# Editing a nanobody against peptidase inhibitor family I36

The target is a Streptomyces protein of peptidase inhibitor family I36: MRKIAGIAAGIAIVGTLSISGPAFADSYDGKCGDSEMCAYDGDNFRGNIFDRAGSLKSYSGYKFYQGGSIDNRFSSVKNTANTYKLCLYTKANYRGKSICVGSDKSRATLGAQYDNTASSNQFIYTG

The starting nanobody, numbered sequentially along its chain: DVQLQASGGGSVQAGGSLRLSCVASQNVLSDGTAGWYRQVPGSQRERVALIFDGGTMYAGSVEGRFTISRDNAKNSIYLQMNNLKPEDSAVYYCRAEGPTSYWGQGTQVTVSS

Here is the predicted structure of the unmutated complex.
Amino acid sequence: MRKIAGIAAGIAIVGTLSISGPAFADSYDGKCGDSEMCAYDGDNFRGNIFDRAGSLKSYSGYKFYQGGSIDNRFSSVKNTANTYKLCLYTKANYRGKSICVGSDKSRATLGAQYDNTASSNQFIYTG
Amino acid sequence: DVQLQASGGGSVQAGGSLRLSCVASQNVLSDGTAGWYRQVPGSQRERVALIFDGGTMYAGSVEGRFTISRDNAKNSIYLQMNNLKPEDSAVYYCRAEGPTSYWGQGTQVTVSS
Repeated sequence: MRKIAGIAAGIAIVGTLSISGPAFADSYDGKCGDSEMCAYDGDNFRGNIFDRAGSLKSYSGYKFYQGGSIDNRFSSVKNTANTYKLCLYTKANYRGKSICVGSDKSRATLGAQYDNTASSNQFIYTG
Repeated sequence: DVQLQASGGGSVQAGGSLRLSCVASQNVLSDGTAGWYRQVPGSQRERVALIFDGGTMYAGSVEGRFTISRDNAKNSIYLQMNNLKPEDSAVYYCRAEGPTSYWGQGTQVTVSS
């Protein structure tokens, strides 16, 4: 049976634990937490997720939570950091062209020039 | 095998300071994201501080009191904890984030009022 929706079951009593869902920001746990990049292989934050805090010089060797290589595979992204701009780069080591997402902002599509092109990301302090 | 060894915990009065250290047996704490997490028994492990290329991030509850730093030459990260409060009592774990994450065993911090 497929768990289609995480049910934050109203709290109290019935089959509901005290708290539903993840309460904490944690990198690479398959959930979009606080203070991280949440990157998806589909548009509109759909498909496989790569959820990671901090800058990453190379996507080589990294996989989506569900599996599969992340290099050149992102189609949408959220930046949940509140004092850092998030920039995605088309080459490793923060090189090539870039597209950036402001603090607490997202891009439901990366557009034709940046879709499936990211190979590194950097968080740049803005606060 | 990659091993992370966390140390520097102990008992301290509220308002005091401690400095945690984490050393790696291989070069996994350099040039990437690494951090400190803490766990109180019965609760989920929570992120406390991260250090990454070009920045740091802190949980709101510790910002201004805790400072993460890194010494790449020693394959080490540190957590300077100032103005400690009883709610900071926990087991503190270091983590090296990569394609595979590595965790230390943890070091206990106990803050008495």

All structures here are computed models, and all binding outcomes are predictions drawn from them, not measurements.

## R95N

Q: Is R95N predicted to weaken or strengthen binding?

A: Neither; predicted binding holds about steady. In the binder's CDR3 loop, R95 forms a salt bridge with target D26. The shorter, neutral asparagine finds no lasting partner, and the binder shifts. The contacts don't explain why losing the bridge costs so little. The starting design stays.

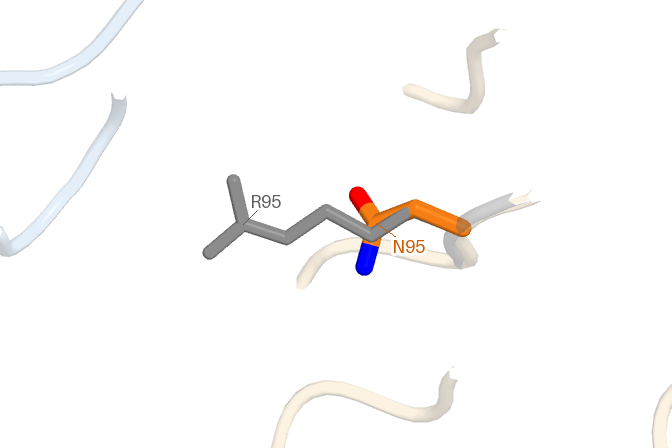
R95N, with the old binder overlaid on the new pose, the old side chain gray and the new one orange; target residues, otherwise blue, are too distant to appear. These views use one predicted model apiece and draw its polar contacts as dashes; only those that persist from model to model count as bonds in the text.

## E97M

Q: Is complex formation predicted to be favored or disfavored by E97M?

A: Favored. This CDR3 position trades a salt bridge with target R52 for a backbone hydrogen bond to it, while the methionine rests against target S27.

As the binder resettles, its T33 hydrogen-bonds to the backbone of target A53, its R47 forms a salt bridge with target D26, and its G98 backbone bonds to target Y28. Binder R47, L50 and F52 loosen their hold on target S27, A53 and S55, respectively. A flexible, uncharged side chain may allow a better overall fit. This mutant becomes the best design so far.

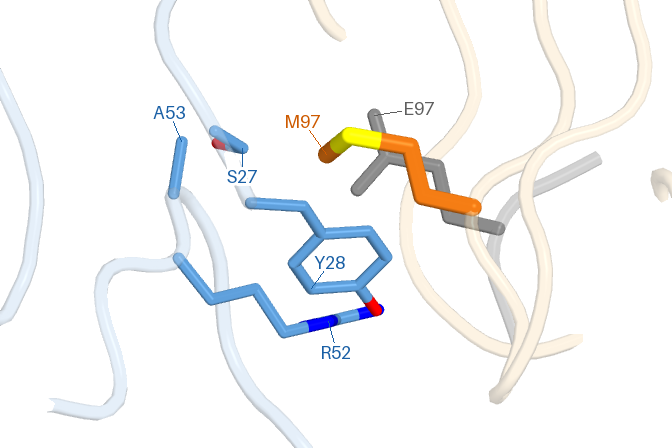
E97M beside target S27, Y28, R52 and A53.

## L50R

Q: If we introduce L50R, should we expect the binder to improve?

A: No, expect a steep decline. In CDR2, L50 only grazes target A53. Arginine lies against target S35 and A53 and hydrogen-bonds to the S35 backbone. But the binder moves, its T33 losing a hydrogen bond to target R52 and its M97 leaving target S27. The long, charged side chain probably displaces better contacts than it makes, and L50 stays.

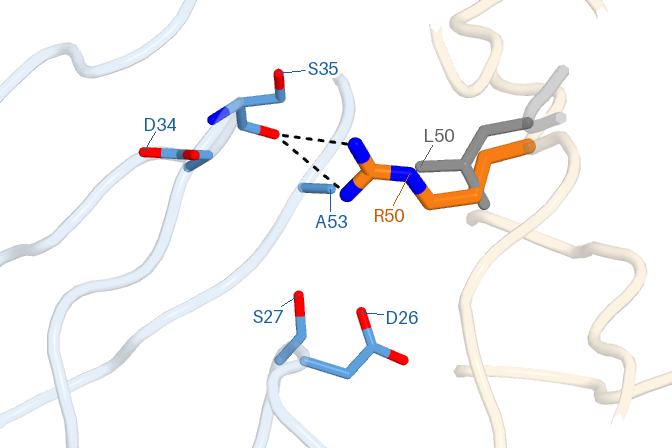
L50R among target D26, S27, D34, S35 and A53.

## G32A+F52I

Q: Does G32A+F52I weaken or strengthen predicted binding?

A: It weakens it greatly. In the best design so far, G32 in CDR1 brushes target R52, and F52 in CDR2 nestles against target G54, Y84 and F123. The mutant cannot be placed reliably, so its contacts are unknown. Isoleucine may be a poor substitute for a flat ring among aromatic neighbors, but either edit could be responsible. Neither is kept.

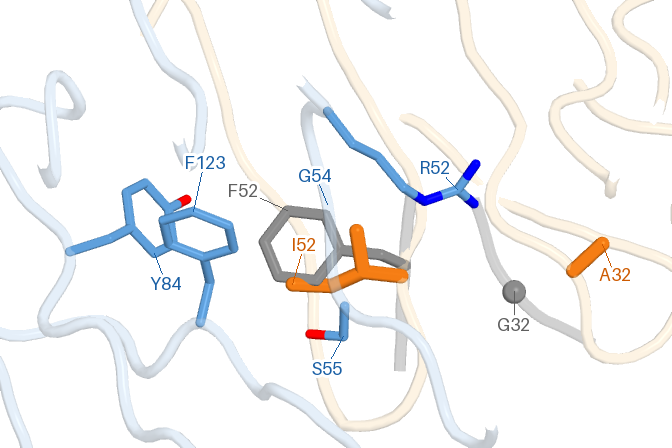
G32A+F52I with target R52, G54, S55, Y84 and F123.

## G54M+G55V

Q: Is modeled complex formation favored or disfavored by G54M+G55V?

A: Strongly disfavored. Binder position 54, in CDR2, has no stable contact before or after, while V55 turns a light touch on target Y84 into real packing. However, binder F52 loses Y84, and the binder's D53 backbone loses its bond to target S55. The glycines may provide room or a backbone shape that this loop needs. Both remain.

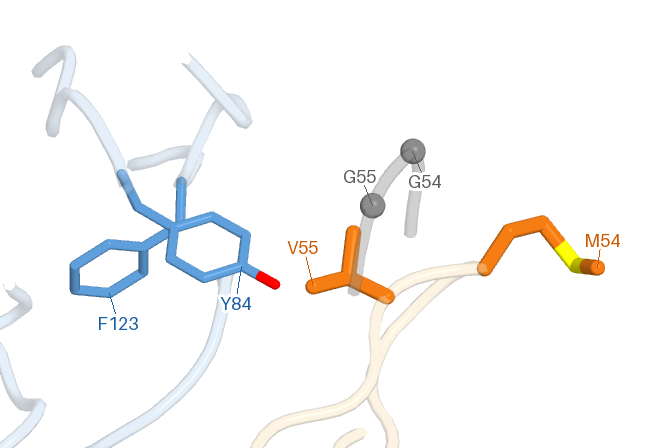
G54M+G55V near target Y84 and F123.

## R95L

Q: Should we expect R95L to improve the binder?

A: No, expect a decline. In the best design so far, binder R95 hydrogen-bonds to the backbone of target S27, which leucine's side chain cannot do. Binder M97 also swaps its backbone bond to target R52 for packing. Since asparagine is tolerated in the starting design, the cost may reflect leucine's hydrophobicity or a greater role for arginine after E97M. The edit is dropped.

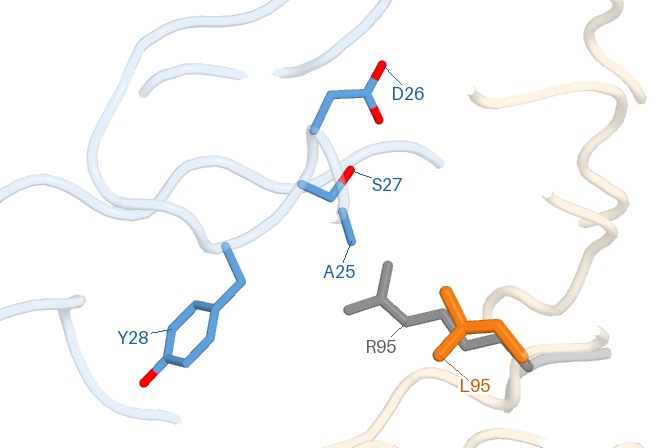
R95L with target A25, D26, S27 and Y28.

## G32E+M57Y

Q: Is G32E+M57Y expected to weaken or strengthen binding?

A: Strengthen it. Where glycine only skims target R52, the binder's new E32 forms a salt bridge with it and hydrogen-bonds to target Y62. In CDR2, M57 lies against target Y84 and F123, whereas Y57 rests on target S35. Binder T33 and M97 also gain packing against target A53 and Y28, respectively.

Pairing an acid with the target's arginine is a plausible source of the gain, though the edits arrive together and cannot be credited separately. Both join E97M in the best design so far.

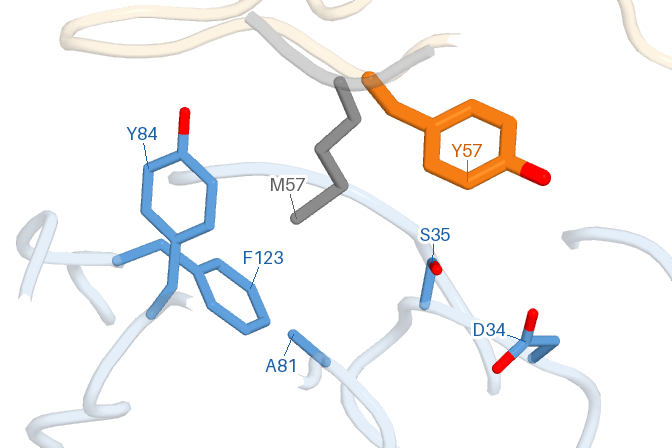
M57Y with target D34, S35, A81, Y84 and F123.

## M97T+G98I

Q: Do the predictions favor or disfavor complex formation with M97T+G98I?

A: They disfavor it heavily. Binder T97 hydrogen-bonds to target R52 but lacks methionine's packing against target S27 and Y28. Binder I98 loses glycine's backbone bond to Y28 and hardly reaches target Y62. The binder shifts, breaking the salt bridge from its D31 to target K57. Adjacent beta-branched residues may keep CDR3 from settling against the target, and the pair is discarded.

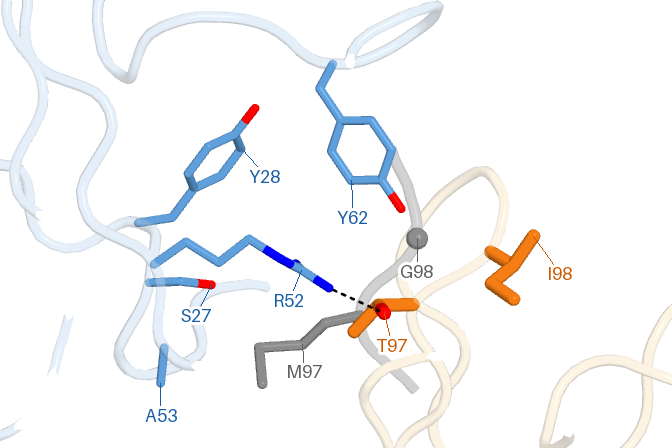
M97T+G98I beside target S27, Y28, R52, A53 and Y62.

## P99H

Q: If we introduce P99H, should we expect an improvement?

A: No, expect no meaningful change. In CDR3, P99 leans on target Y62. Histidine keeps that contact, adds target G61 and hydrogen-bonds to the backbone of target S60. The extra contacts bring no clear benefit, perhaps because proline's rigidity is lost. P99 stays.

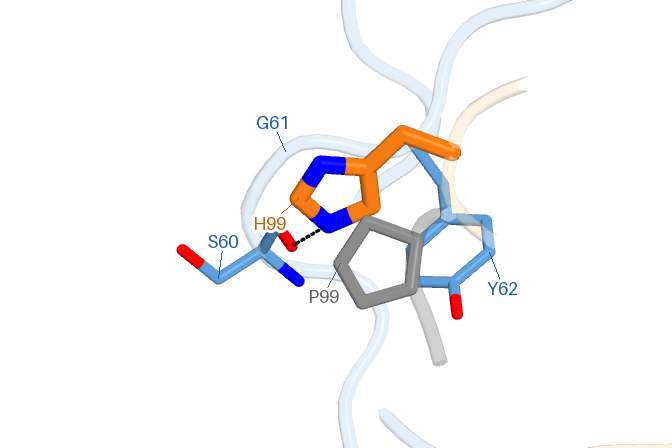
P99H beside target S60, G61 and Y62.

## E32G+M97E

Q: Does E32G+M97E weaken or strengthen modeled binding?

A: It weakens it sharply. Both edits restore starting residues. Binder G32 loses the salt bridge to target R52 and the hydrogen bond to target Y62. Binder E97 keeps the backbone bond to R52 but not the packing on target S27 and Y28. The binder shifts, and its D31 and T33 lose contacts too, suggesting that CDR1 loosens more broadly. Neither reversal is kept.

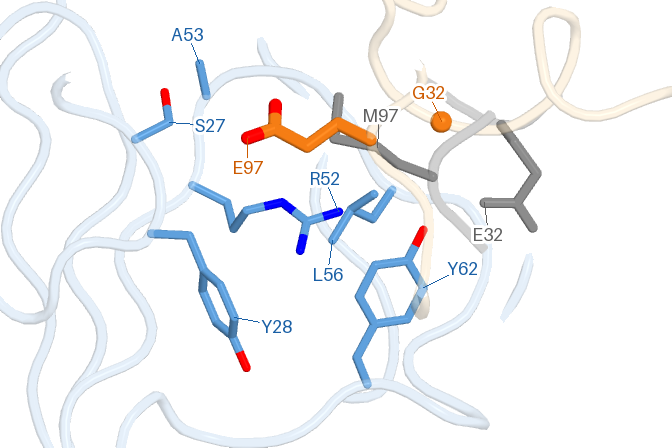
E32G+M97E with target S27, Y28, R52, A53, L56 and Y62.

## E32G+M97Q

Q: Is complex formation expected to be favored or disfavored by E32G+M97Q?

A: Disfavored, by a wide margin. Glycine again gives up the bonds to target R52 and Y62, and binder Q97 makes only glancing contacts. Glutamine is neutral and near methionine's size, so avoiding a negative charge at 97 does not appear sufficient when binder E32 is also gone. The best design so far stands.

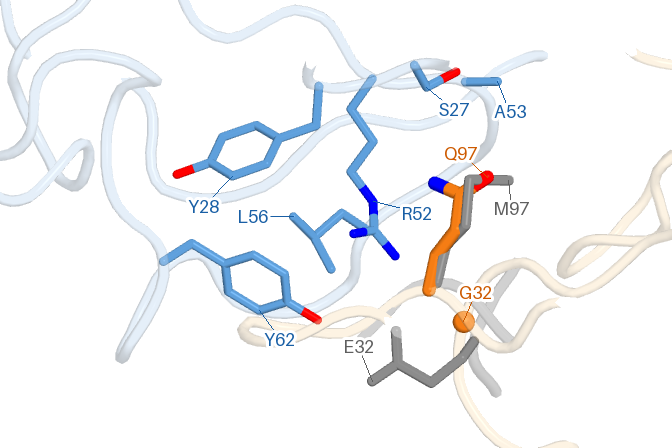
E32G+M97Q with target S27, Y28, R52, A53, L56 and Y62.

## T33G+Y57T

Q: Should we expect a better binder from T33G+Y57T?

A: No, expect a much poorer one. In CDR1, T33 hydrogen-bonds to target R52 and the A53 backbone and packs against A53, while glycine merely brushes R52. Binder T57 loses tyrosine's contact with target S35. The binder moves, and its E32 salt bridge breaks. T33 may help hold the target's arginine in place, although this mutant does not isolate its role. Both edits are dropped.

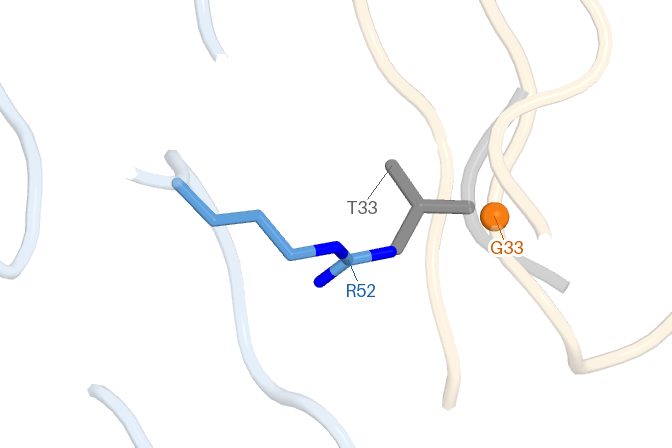
T33G near target R52, with the old binder overlaid on the new pose.

## R95F

Q: Is R95F predicted to weaken or strengthen binding?

A: Weaken it. Binder R95 now has both a salt bridge to target D26 and a hydrogen bond to the target's S27 backbone. Phenylalanine makes no persistent contact, and as the binder shifts, its Y37 loses a hydrogen bond to D26. As with leucine, a nonpolar side chain seems ill suited to this polar patch, so R95 remains.

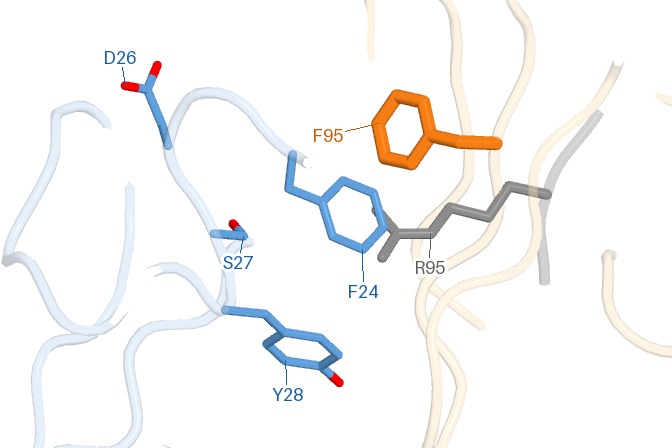
R95F with target F24, D26, S27 and Y28.

## T33G+P99K

Q: Is predicted complex formation favored or disfavored by T33G+P99K?

A: Greatly disfavored. Binder K99 keeps proline's contact with target Y62 and adds target G61, but G33 forfeits threonine's hydrogen bonds. The binder moves, losing its E32 salt bridge, its F52 packing on target Y84 and its D53 backbone bond to target S55. The same losses occur with T33G+Y57T, which points toward the shared edit without proving it. This mutant is set aside.

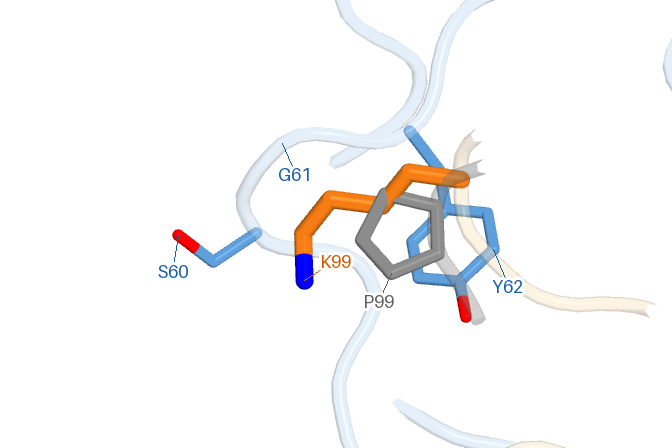
P99K beside target S60, G61 and Y62.

## Y57L+M97E

Q: If we introduce Y57L+M97E, should we expect the binder to improve?

A: No, expect a large decline. Binder L57 retains contact with target S35 and adds target Y84, while E97 loses methionine's packing on target S27 and Y28. The binder repositions, and its E32 no longer pairs with target R52. This fits the earlier preference for methionine over glutamate, though leucine may contribute. Neither edit carries forward.

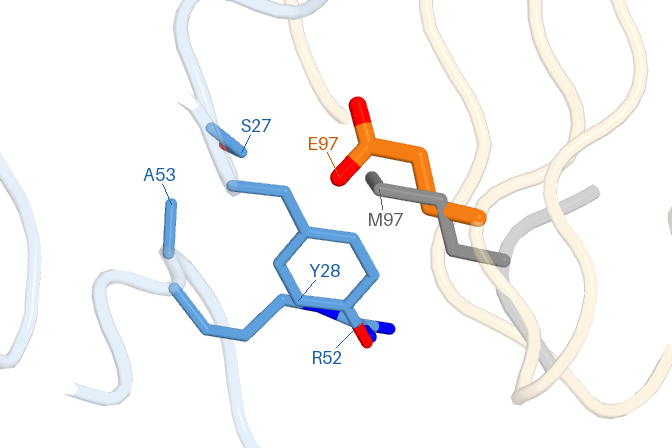
M97E beside target S27, Y28, R52 and A53.

## P99N+S101N

Q: Does P99N+S101N weaken or strengthen computed binding?

A: It weakens it. In CDR3, N99 sits against target Y62 as proline does, and N101 packs against target Y28, which serine scarcely reaches. The binder shifts, but the contacts offer no clear reason for the decline. The best design so far is unchanged.

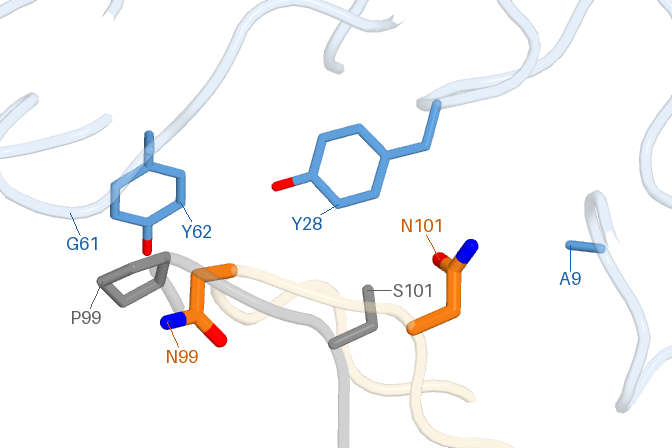
P99N+S101N with target A9, Y28, G61 and Y62.

## G54L+M97Q

Q: Is complex formation predicted to be favored or disfavored by G54L+M97Q?

A: Strongly disfavored. Beforehand, binder G54 lightly touches target Y84 and F123, and binder M97 rests on target S27 and Y28. The mutant yields no trustworthy arrangement from which to read new contacts. Crowding in CDR2 and lost packing in CDR3 are both possible causes. Neither edit is kept.

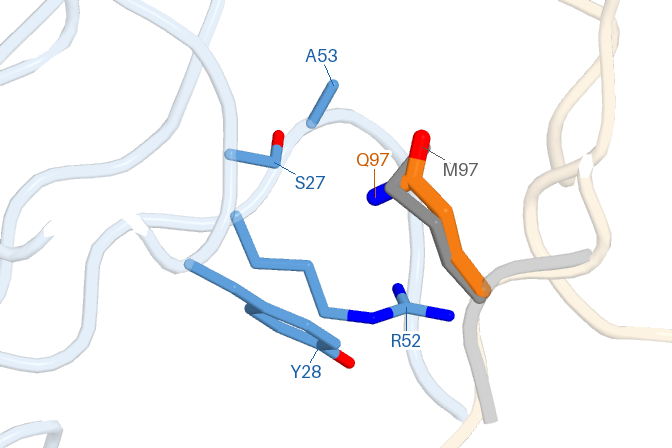
M97Q with target S27, Y28, R52 and A53, the mutant overlaid on the earlier design's pose.

## G32E+M57Y+E97M and what this target wants

The best design overall carries G32E+M57Y+E97M. It is predicted to be far better than the start, and its interface is modeled with confidence.

Its sequence: DVQLQASGGGSVQAGGSLRLSCVASQNVLSDETAGWYRQVPGSQRERVALIFDGGTYYAGSVEGRFTISRDNAKNSIYLQMNNLKPEDSAVYYCRAMGPTSYWGQGTQVTVSS

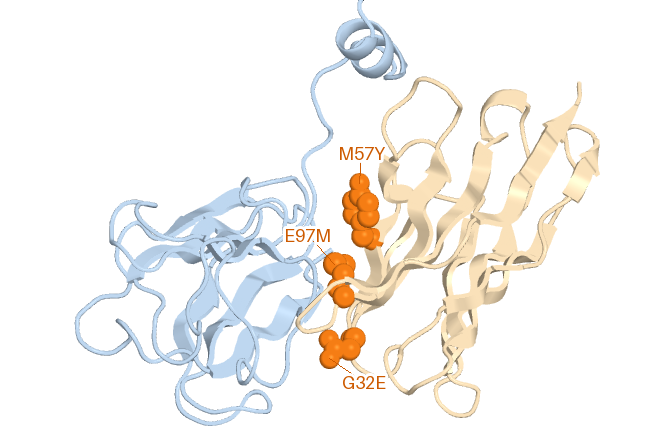
The final complex, with the target pale blue, the binder pale orange and the side chains that differ from the start as orange spheres.

The predictions favor a polar CDR1 around the target's basic residues. Acidic binder D31 and E32 pair with target K57 and R52, while the small hydroxyl side chain of binder T33 sits at target R52 and A53. The target's acidic D26 is met by binder R47, R95 and Y37.

Elsewhere, they favor close packing. Methionine at binder position 97, against target S27 and Y28, is the only edit that improves the prediction on its own. In CDR2, aromatic F52 meets target Y84 and F123, Y57 rests on target S35, and acidic D53 bonds to target S55, K57 and Y94. Binder position 99 accepts proline or histidine against target Y62.

The predictions argue against arginine at binder position 50 and hydrophobic residues at 95. On the less direct evidence of paired edits, they also discourage removing binder E32, T33 or F52, or enlarging its glycines at 54, 55 and 98. Extra local contacts are no guarantee of better predicted binding, especially when they unsettle the rest of the interface.